Reading an antibody interface, swap by swap

The starting design is an antibody Fv modelled against a methylated-DNA--cysteine S-methyltransferase from a chytrid fungus, sitting mainly through its heavy chain on a patch rich in loops. The structures here are computed, so every effect on binding is a prediction too.

Target: MAEYEDFRRKVLAAIRQIPEGKVTTYGHVAKLVGKPKHSRHVGAILRTLTRAEEGDVPWQRVINHRGRVSLRDPRDSVRRQAEILQAEGVEIHQDEWLQWTVSLRRHGWFPEARDIRL

Starting design: VH: EVQLQQPGPVLVKPGASVRMSCKASGYNFSNAGYNWVKQSHGKSLEWIGIIVPYSGETKYNQKFKGKATLTVDTSSSTAYMELNSLTSEDSAVYYCTRSDFGTDKGVTLEYWGQGTSVTVSS VL: DVVLTQTPLSLPVNIGDQASISCKSTKSLLDSDGDDLLDWYLQKPGQSPQLLIYLASNRDSGVPDRFSGSGSGTDFTLKISRVEAEDLGVYYCFQYINTATFGSGTKLEIK

Structure prediction before any mutation:
């Protein structure tokens, strides 16, 4: 209860620090907030963003550990996330299974916890 | 809950073409790949190909290039497969399947329609 | 082309037995991310196939824990610790390292 609210607050604070033109993974966000086994909960938080939070939190900059463009809410469009990332200067490619991907080597942001402020 | 609805059995003549549908219900038709699978003799399974609605792009098993054509209609949330120049060897059950993108499962065949039985009679 | 060879082709069992099904690939199914791109499906009589195991060892939601997948690279195994009547049908392995192929199938049936 109080621990969840603290976790949610820290997750959003970490995501707000992802630079434009960069992406990170659900798993790395979970690591940054001290809960490395909770990557699924990061996705769940992003599905519960309010409309005000959607305008403030750069949710588009969080992708899966394979570099694939994805949202954990099946109602959201992969095309929308890809278009926003492209506008930010992130290159979008396709893998051999026609999924949209981002090179984590080229566009990844993987700071240590000491390098961000929660 | 994703559901894939396919038409019932069809009987067609050799040399004809058949176009079968796969109507998807559930969330976000475009955030997926739609596969087609042939089952002959009730045992042998063959992957035919995949189509991705958000790009319209396809990938085919080499065996089915020129035989099968995959399309989508995003406005109706429907995937299609057309088989041309039908012979008795095309008589089979054809499944549509959905692979959800943006999950950690890879390109799995997570959702299956009930299949359409195609019979090519001489 | 990747060929998947399943053994045995037919596996007669008694209810309560352990069952073990092998799937061997002509090429490694291990991708650059360290995942084995191999799934297991069950087709019960008169039904469409259903996903059991994805990425070699992960049970799909709702799949009983008596099912386990193991192996890596070219050699994979599906085990059922105690066979129940609802487990009867044909089991297929499936790979998608570049294009996709199914194994030949293993029919699990009552002795």
């Amino acid at each position: 209860m109080a621990e969840y609210e603290d976790f949610r607050r820290k997750v959003l604070a970490a995501i707000r620090q992802i630079p434009e033109g960069k992406v990170t993974t659900y798993g790395h966000v979970a690591k940054l907030v001290g809960k490395p086994k909770h990557s699924r909960h990061v996705g769940a938080i992003l599905r519960t963003l309010t409309r005000a939070e959607e305008g403030d939190v750069p949710w588009q900059r969080v992708i899966n550990h394979r570099g694939r463009v994805s949202l954990r809410d099946p109602r959201d469009s992969v095309r929308r996330q890809a278009e926003i990332l492209q506008a930010e200067g992130v290159e979008i490619h396709q893998d051999e299974w026609l999924q949209w991907t981002v090179s984590l080597r080229r566009h990844g942001w993987f700071p240590e916890a000491r390098d961000i402020r929660l | 809950e994703v559901q894939l609805q396919q038409p019932g059995p069809v009987l067609v003549k050799p040399g004809a073409s058949v176009r079968m549908s796969c109507k998807a219900s559930g969330y976000n038709f475009s955030n997926a790949g739609y596969n087609w699978v042939k089952q002959s003799h009730g045992k042998s399974l063959e992957w035919i190909g995949i189509i991705v609605p958000y790009s319209g792009e396809t990938k085919y098993n080499q065996k089915f290039k020129g035989k099968a054509t995959l399309t989508v209609d995003t406005s109706s949330s429907t995937a299609y497969m057309e088989l041309n120049s039908l012979t008795s060897e095309d008589s089979a059950v054809y499944y549509c399947t959905r692979s959800d993108f943006g999950t950690d499962k890879g390109v799995t065949l997570e959702y299956w329609g009930q299949g359409t039985s195609v019979t090519v009679s001489s | 082309d990747v060929v998947l060879t399943q053994t045995p082709l037919s596996l007669p069992v008694n209810i309560g037995d352990q069952a073990s099904i092998s799937c061997k690939s002509t090429k490694s199914l291990l991708d650059s991310d360290g995942d084995d791109l191999l799934d297991w499906y069950l087709q019960k009589p008169g039904q469409s196939p259903q996903l059991l195991i994805y990425l070699a060892s992960n049970r799909d939601s709702g799949v009983p824990d008596r099912f386990s997948g193991s192996g890596s690279g070219t050699d994979f195994t599906l085990k059922i610790s105690r066979v129940e009547a609802e487990d009867l049908g044909v089991y297929y392995c499936f790979q998608y390292i570049n294009t996709a192929t199914f194994g030949s199938g293993t029919k699990l049936e009552i002795k």

Binder residues carry HC or LC for heavy or light chain, and unmarked residues are the target's. Numbering runs sequentially along each chain.

Trp97 lies against HC Trp47, HC Ile50, HC Lys59, HC Val107 and LC Tyr96. HC Val52 meets Leu98, HC Tyr54 covers Val78 and Trp100, and LC Asp35 forms a salt bridge with Arg66. Each mutant is built on the running best and compared with it.

What does LC Leu37→Arg + LC Tyr96→Gly + LC Asn98→Met + LC Ala100→Leu do? LC Tyr96 lies against Trp97 and hydrogen-bonds to it through its backbone, LC Asn98 and LC Ala100 graze it, and LC Leu37 has no steady contact. The mutant ranks lower, and its position on the target is uncertain. Removing a ring from beside Trp97 is a plausible cause, though any of the swaps could contribute.

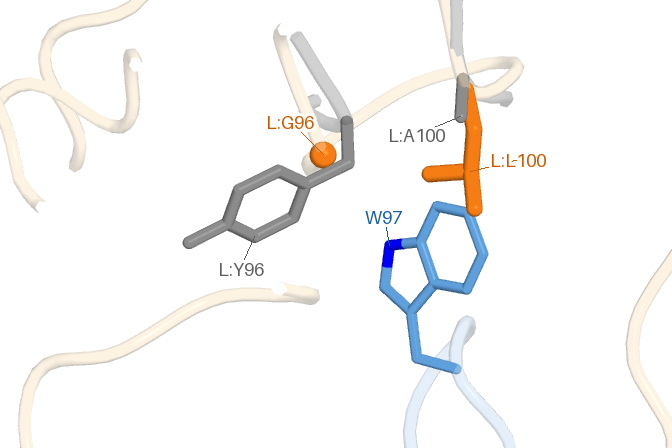
LC Tyr96→Gly and LC Ala100→Leu are overlaid on the earlier pose near Trp97, with old side chains gray, new ones orange and target residues blue. The close-ups each come from a single predicted structure, whose polar contacts are dashed; the text follows the consensus of the predictions, so the two can differ.

How about HC Ala32→Gly + LC Asp33→Tyr? The alanine has no lasting contact, and the aspartate only brushes Arg66. The calculation favors the pair, which becomes the running best. The tyrosine rests against Arg66 and hydrogen-bonds to its backbone, while HC Asn31 gains hydrogen bonds to the backbone of Asp76 and Val78. A ring offers arginine a broad surface, and glycine may let its neighbor settle closer, so either swap could be responsible.

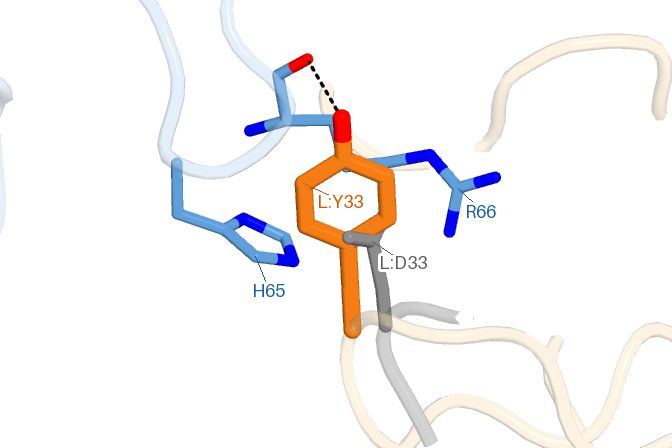
LC Asp33→Tyr is shown with His65 and Arg66.

What follows from HC Tyr54→Arg + LC Asp31→Glu? The tyrosine covers Val78 and Trp100, with backbone-mediated hydrogen bonds to Arg79 and Trp100, and the aspartate pairs with Arg66. This mutant ranks far lower and finds no reliable placement. A positive charge probably suits neither the greasy patch nor nearby Arg79, although the longer acid may also disturb the salt bridge.

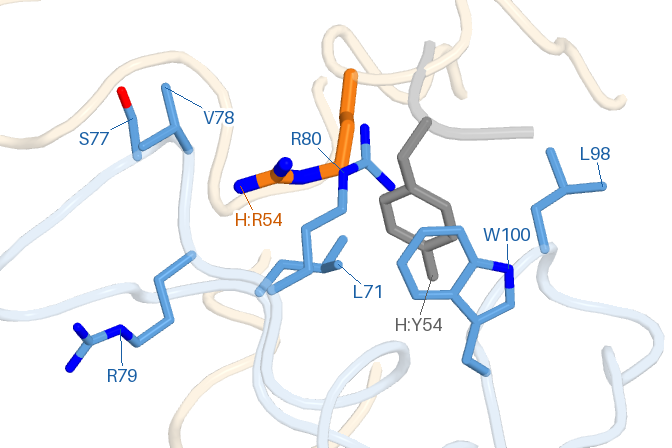
HC Tyr54→Arg is shown with Val78, Arg79, Leu98 and Trp100.

Now, what of HC Asn31→Trp + HC Val52→Tyr + LC Tyr33→Glu + LC Ile97→Lys? The asparagine nestles against Leu71, Ser77 and Val78 and bonds to the target's backbone. The valine meets Leu98, the tyrosine holds Arg66, and the isoleucine skims Glu96. The predicted effect is strongly negative, with no dependable pose. Large rings may crowd sites that smaller residues filled, but the causes cannot be separated.

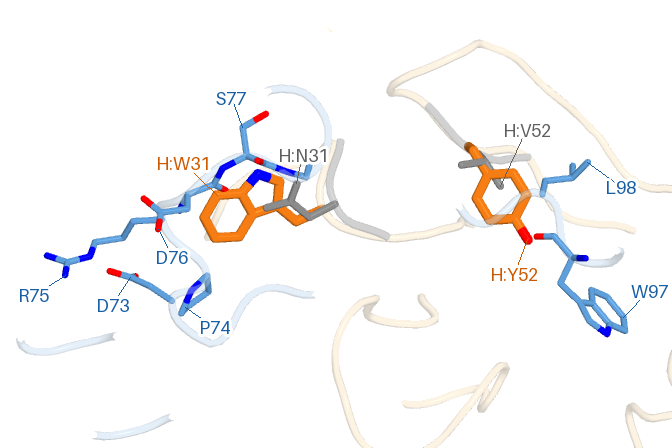
HC Asn31→Trp and HC Val52→Tyr are overlaid on the earlier pose near Asp76, Val78 and Leu98.

Where does HC Ser30→Glu + HC Glu57→Ala lead? The serine has no steady partner, while the glutamate hydrogen-bonds to Gln94 and touches Leu98. The ranking is about the same, so the running best stays. HC Glu30 makes a salt bridge with Arg79, but HC Ala57 keeps only Leu98, and HC Asn31 slips off Ser77. Gains and losses may cancel.

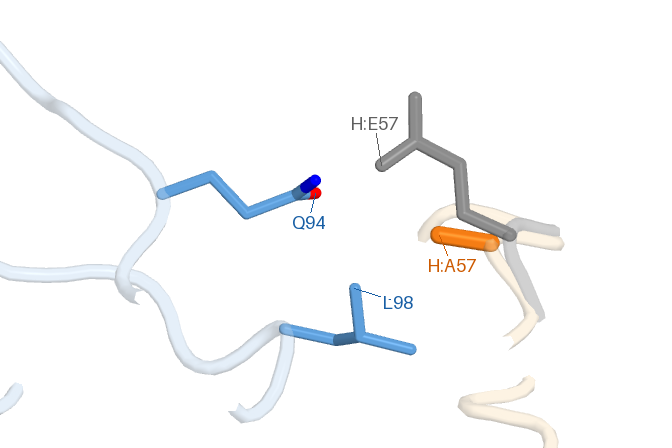
HC Glu57→Ala is shown with Gln94 and Leu98.

What happens with HC Val52→Ala + HC Tyr54→Ile + HC Ser55→Asp + HC Glu110→Gln? The valine touches Leu98, the tyrosine spans Val78 and Trp100, the serine hydrogen-bonds to Gln94, and the glutamate has no regular contact. The set is predicted to improve binding and is carried forward. HC Ala52 keeps Leu98, HC Ile54 fits against Val78, Arg79 and Trp100, and HC Asp55 hydrogen-bonds to both Gln94 and Trp100. HC Gly102 gains a backbone bond to Gln99, while HC Glu57, HC Lys59 and LC Tyr33 lose hydrogen bonds. Smaller hydrophobic residues may let the loop seat better, though no swap earns the credit alone.

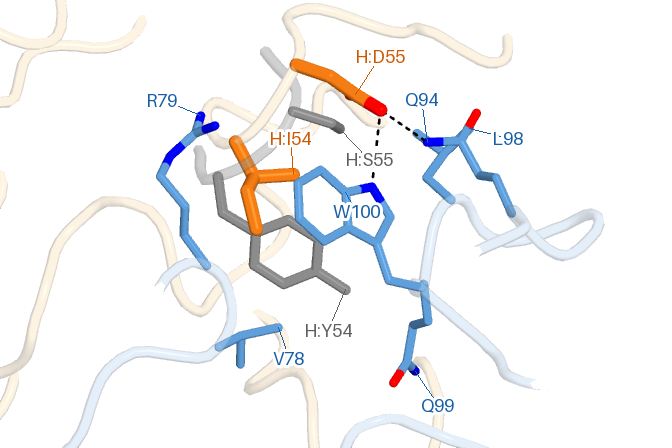
HC Tyr54→Ile and HC Ser55→Asp are shown with Val78, Arg79, Gln94 and Trp100.

And if two starting residues return, with HC Ile54→Tyr + LC Tyr33→Asp? The isoleucine contacts Val78, Arg79 and Trp100, and the tyrosine leans on His65 and Arg66. The mutant is disfavored by the calculation. LC Asp33 gains a salt bridge with Arg66, and HC Tyr54 bonds to the backbone of Leu98, but the ring leaves Val78 and HC Asp55 loses Trp100. Close fit here seems to be worth more than an extra charge pair.

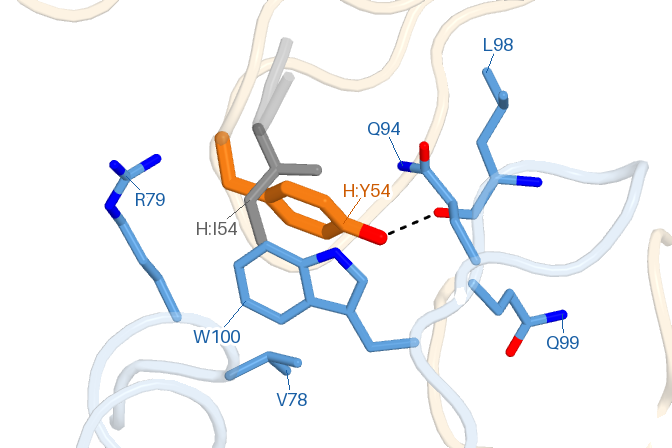
HC Ile54→Tyr is shown with Val78, Arg79, Leu98 and Trp100.

What comes of HC Thr103→Leu + LC Thr99→Met? The first threonine lightly touches Asn64 and Arg68, the second Trp97. The predicted effect is negative. Neither replacement adds real contact, while HC Gly102 loses its backbone bond with Leu71 and HC Tyr27 leaves Arg75. The loop around HC Gly102 may have shifted.

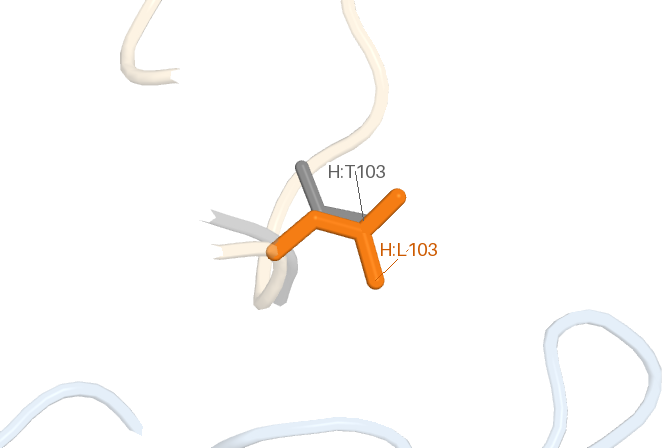
HC Thr103→Leu is shown, with no target residue close enough to draw.

How does HC Asp104→Tyr + LC Ala100→Leu fare? The old residues just reach Asn64 and Trp97, respectively. The mutant ranks much lower, with no trustworthy pose. Such faint contacts do not explain this. Added bulk is a suspect, and LC Leu100 also appeared in an earlier mutant with an uncertain pose.

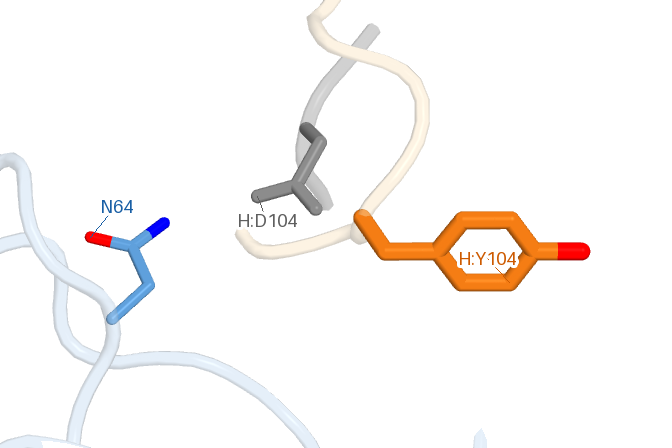
HC Asp104→Tyr is overlaid on the earlier pose near Asn64.

What would HC Asn31→Phe + HC Asp55→Leu do? The asparagine hydrogen-bonds to the backbone of Asp76 and Val78, and the aspartate to Gln94 and Trp100. The pair is predicted to impair binding severely, and the complex has no settled arrangement. Neither new side chain can hydrogen-bond, which probably leaves polar groups on the target without partners.

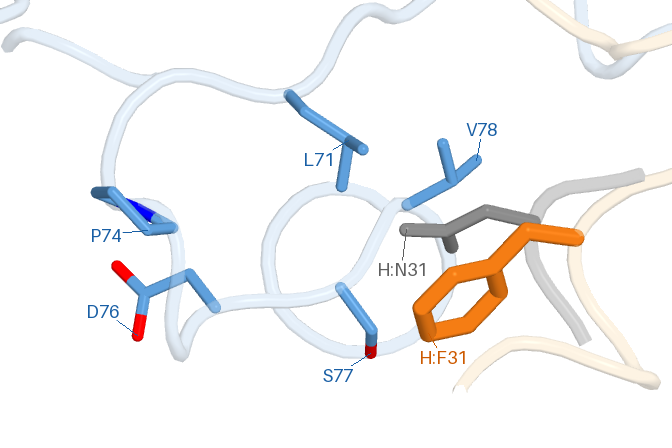
HC Asn31→Phe is shown with Leu71, Asp76, Ser77 and Val78.

What about HC Glu57→Asp + HC Lys59→Tyr + HC Phe101→Thr + LC Thr99→Ile? The glutamate rests on Gln94, the lysine on Trp97 and the phenylalanine on Leu98 and Gln99, with the threonine at the fringe of Trp97. The calculation strongly disfavors this mutant. The pose shifts: HC Thr101 meets Arg68 and Ser70 and bonds to Gln99, and HC Asp104 pairs with Arg40. Meanwhile HC Ile54 loses Val78, HC Asp55 loses Trp100, and HC Gly102 loses Leu71. Removing the phenyl ring may have loosened the central contacts, which the new ones apparently cannot replace.

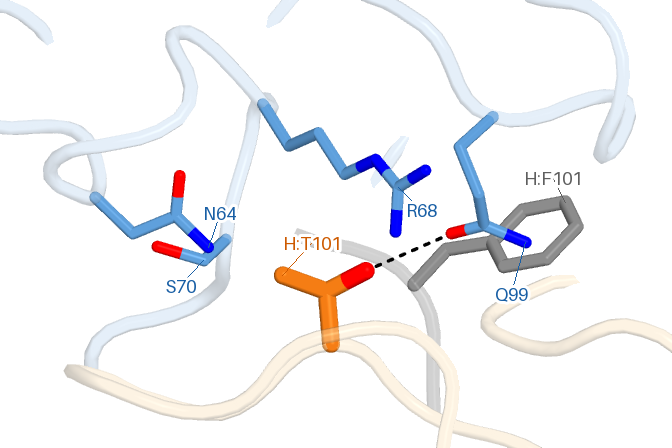
HC Phe101→Thr is shown with Asn64, Arg68, Ser70 and Gln99, the old binder overlaid on the new pose.

What is the effect of HC Asp55→Asn + HC Gly102→Gln? The aspartate bonds to Gln94 and Trp100, and the glycine's backbone to Leu71 and Gln99. The mutant ranks lower. HC Asn55 keeps only Gln94, and HC Gln102 trades its backbone bonds for contact with Pro74, although LC Tyr33 regains its bond to Arg66. Likely the carboxylate is the better acceptor for Trp100, and glycine lets the backbone approach closely.

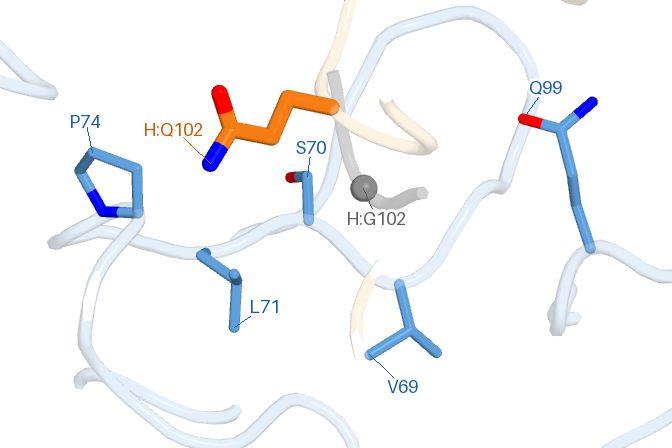
HC Gly102→Gln is shown with Leu71, Pro74 and Gln99.

What do we get from HC Ser30→Glu + LC Asp36→Asn? Neither old residue has a steady contact. The predicted effect is positive, and this becomes the running best. HC Glu30 again pairs with Arg79, this time with no contact lost, while LC Asn36 stays clear of the target. The salt bridge is the likelier cause, though an indirect effect of the asparagine remains possible.

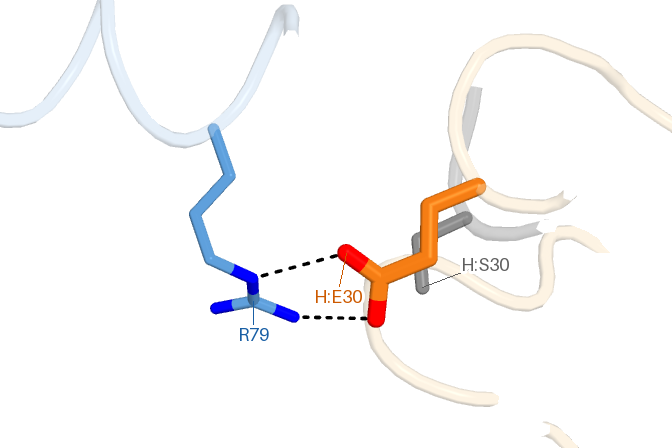
HC Ser30→Glu is shown with Arg79.

How does HC Glu57→Ala + LC Asn98→Gly compare? The glutamate lies against Gln94, and the asparagine grazes Trp97. The ranking hardly moves, and the pair is set aside. The alanine touches Leu98 instead, and the glycine skims Glu96 and Trp97. With its hydrogen bond already gone, HC Glu57 seems to have little to lose.

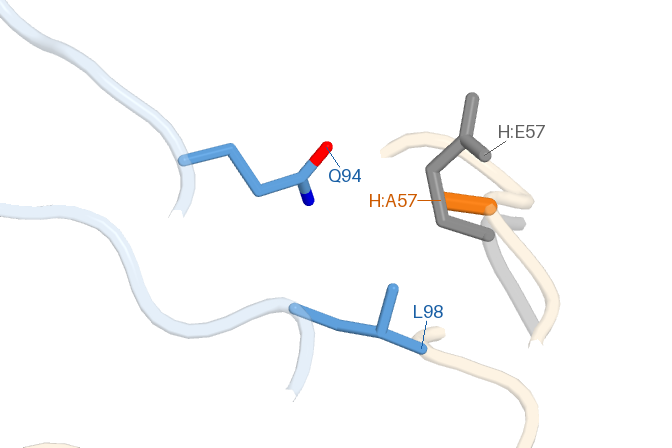
HC Glu57→Ala is shown beside Gln94 and Leu98.

And HC Glu57→Ala + HC Ser99→Thr? The glutamate still rests on Gln94, and the serine has no stable contact. The predicted effect is neutral, leaving the running best in place. The alanine again finds Leu98 and the threonine finds no partner, suggesting that both sites tolerate these swaps.

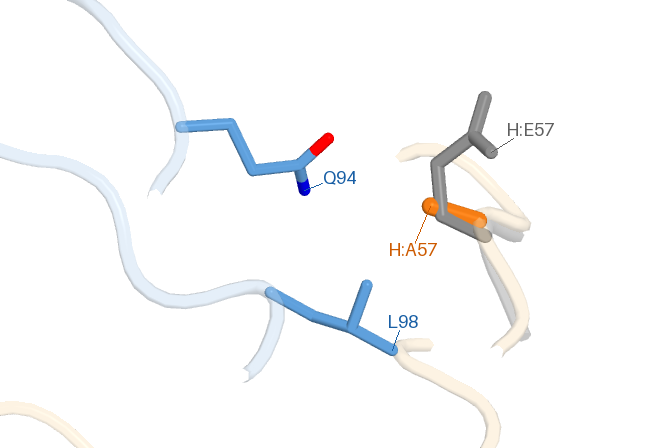
Gln94 and Leu98 are drawn around HC Glu57→Ala.

What does HC Ser99→Thr + LC Asn98→Gly give? The serine stands off the target, and the asparagine brushes Trp97. The calculation has no real preference, so neither swap is kept. The threonine still has no partner and the glycine only skims Glu96 and Trp97, consistent with peripheral roles.

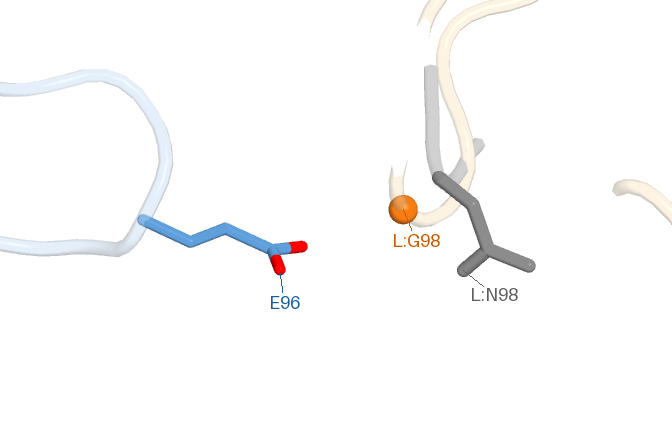
LC Asn98→Gly is shown with Glu96.

What about HC Thr108→Ala + LC Asn98→Gly? The threonine makes no lasting contact, and the asparagine sits at the edge of Trp97. The mutant ranks about level and is not adopted. Neither new residue adds contact, and HC Thr103 loses a backbone bond to Arg68, apparently at little cost.

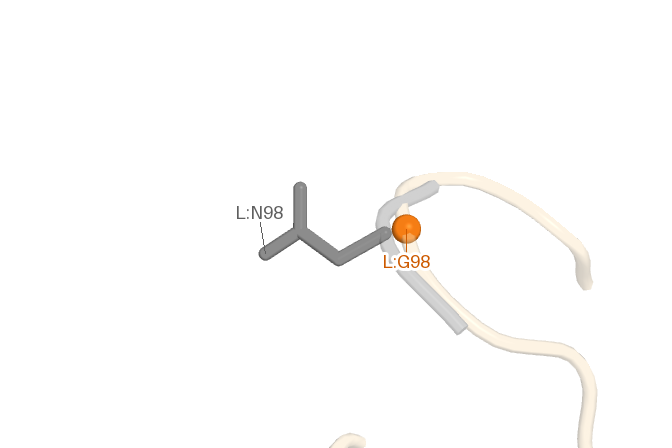
LC Asn98→Gly is shown, with no target residue near enough to draw.

The best design overall carries HC Ser30→Glu + HC Ala32→Gly + HC Val52→Ala + HC Tyr54→Ile + HC Ser55→Asp + HC Glu110→Gln + LC Asp33→Tyr + LC Asp36→Asn. It ranks far higher than the start, and its predicted interface is moderately confident.

Final design: VH: EVQLQQPGPVLVKPGASVRMSCKASGYNFENGGYNWVKQSHGKSLEWIGIIAPIDGETKYNQKFKGKATLTVDTSSSTAYMELNSLTSEDSAVYYCTRSDFGTDKGVTLQYWGQGTSVTVSS VL: DVVLTQTPLSLPVNIGDQASISCKSTKSLLDSYGDNLLDWYLQKPGQSPQLLIYLASNRDSGVPDRFSGSGSGTDFTLKISRVEAEDLGVYYCFQYINTATFGSGTKLEIK

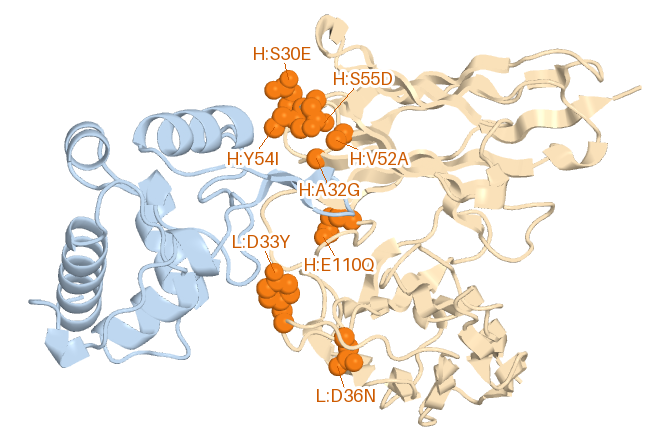
The whole final complex shows the target in pale blue, the binder in pale orange and side chains changed from the start as orange spheres.

So what does this target want? The predictions favor aromatic and aliphatic cover for Trp97 and Leu98, including LC Tyr96 and HC Phe101, with a small residue at HC 52 and a branched hydrophobic one at HC 54 against Val78 and Trp100. They favor precise hydrogen bonding from HC Asn31 to the backbone of Asp76 and Val78, from HC Asp55 to Gln94 and Trp100, and from the backbone of HC Gly102 to Leu71 and Gln99. The arginines suit acidic partners: HC Glu30 for Arg79, and LC Asp31 and LC Asp35 for Arg66, alongside the ring of LC Tyr33.

Since the swaps came in groups, each warning is an inference. The predictions argue against large rings at HC 31, positive charge at HC 54, a greasy residue at HC 55, a side chain at HC 102, and added bulk at HC 103, HC 104 or LC 100.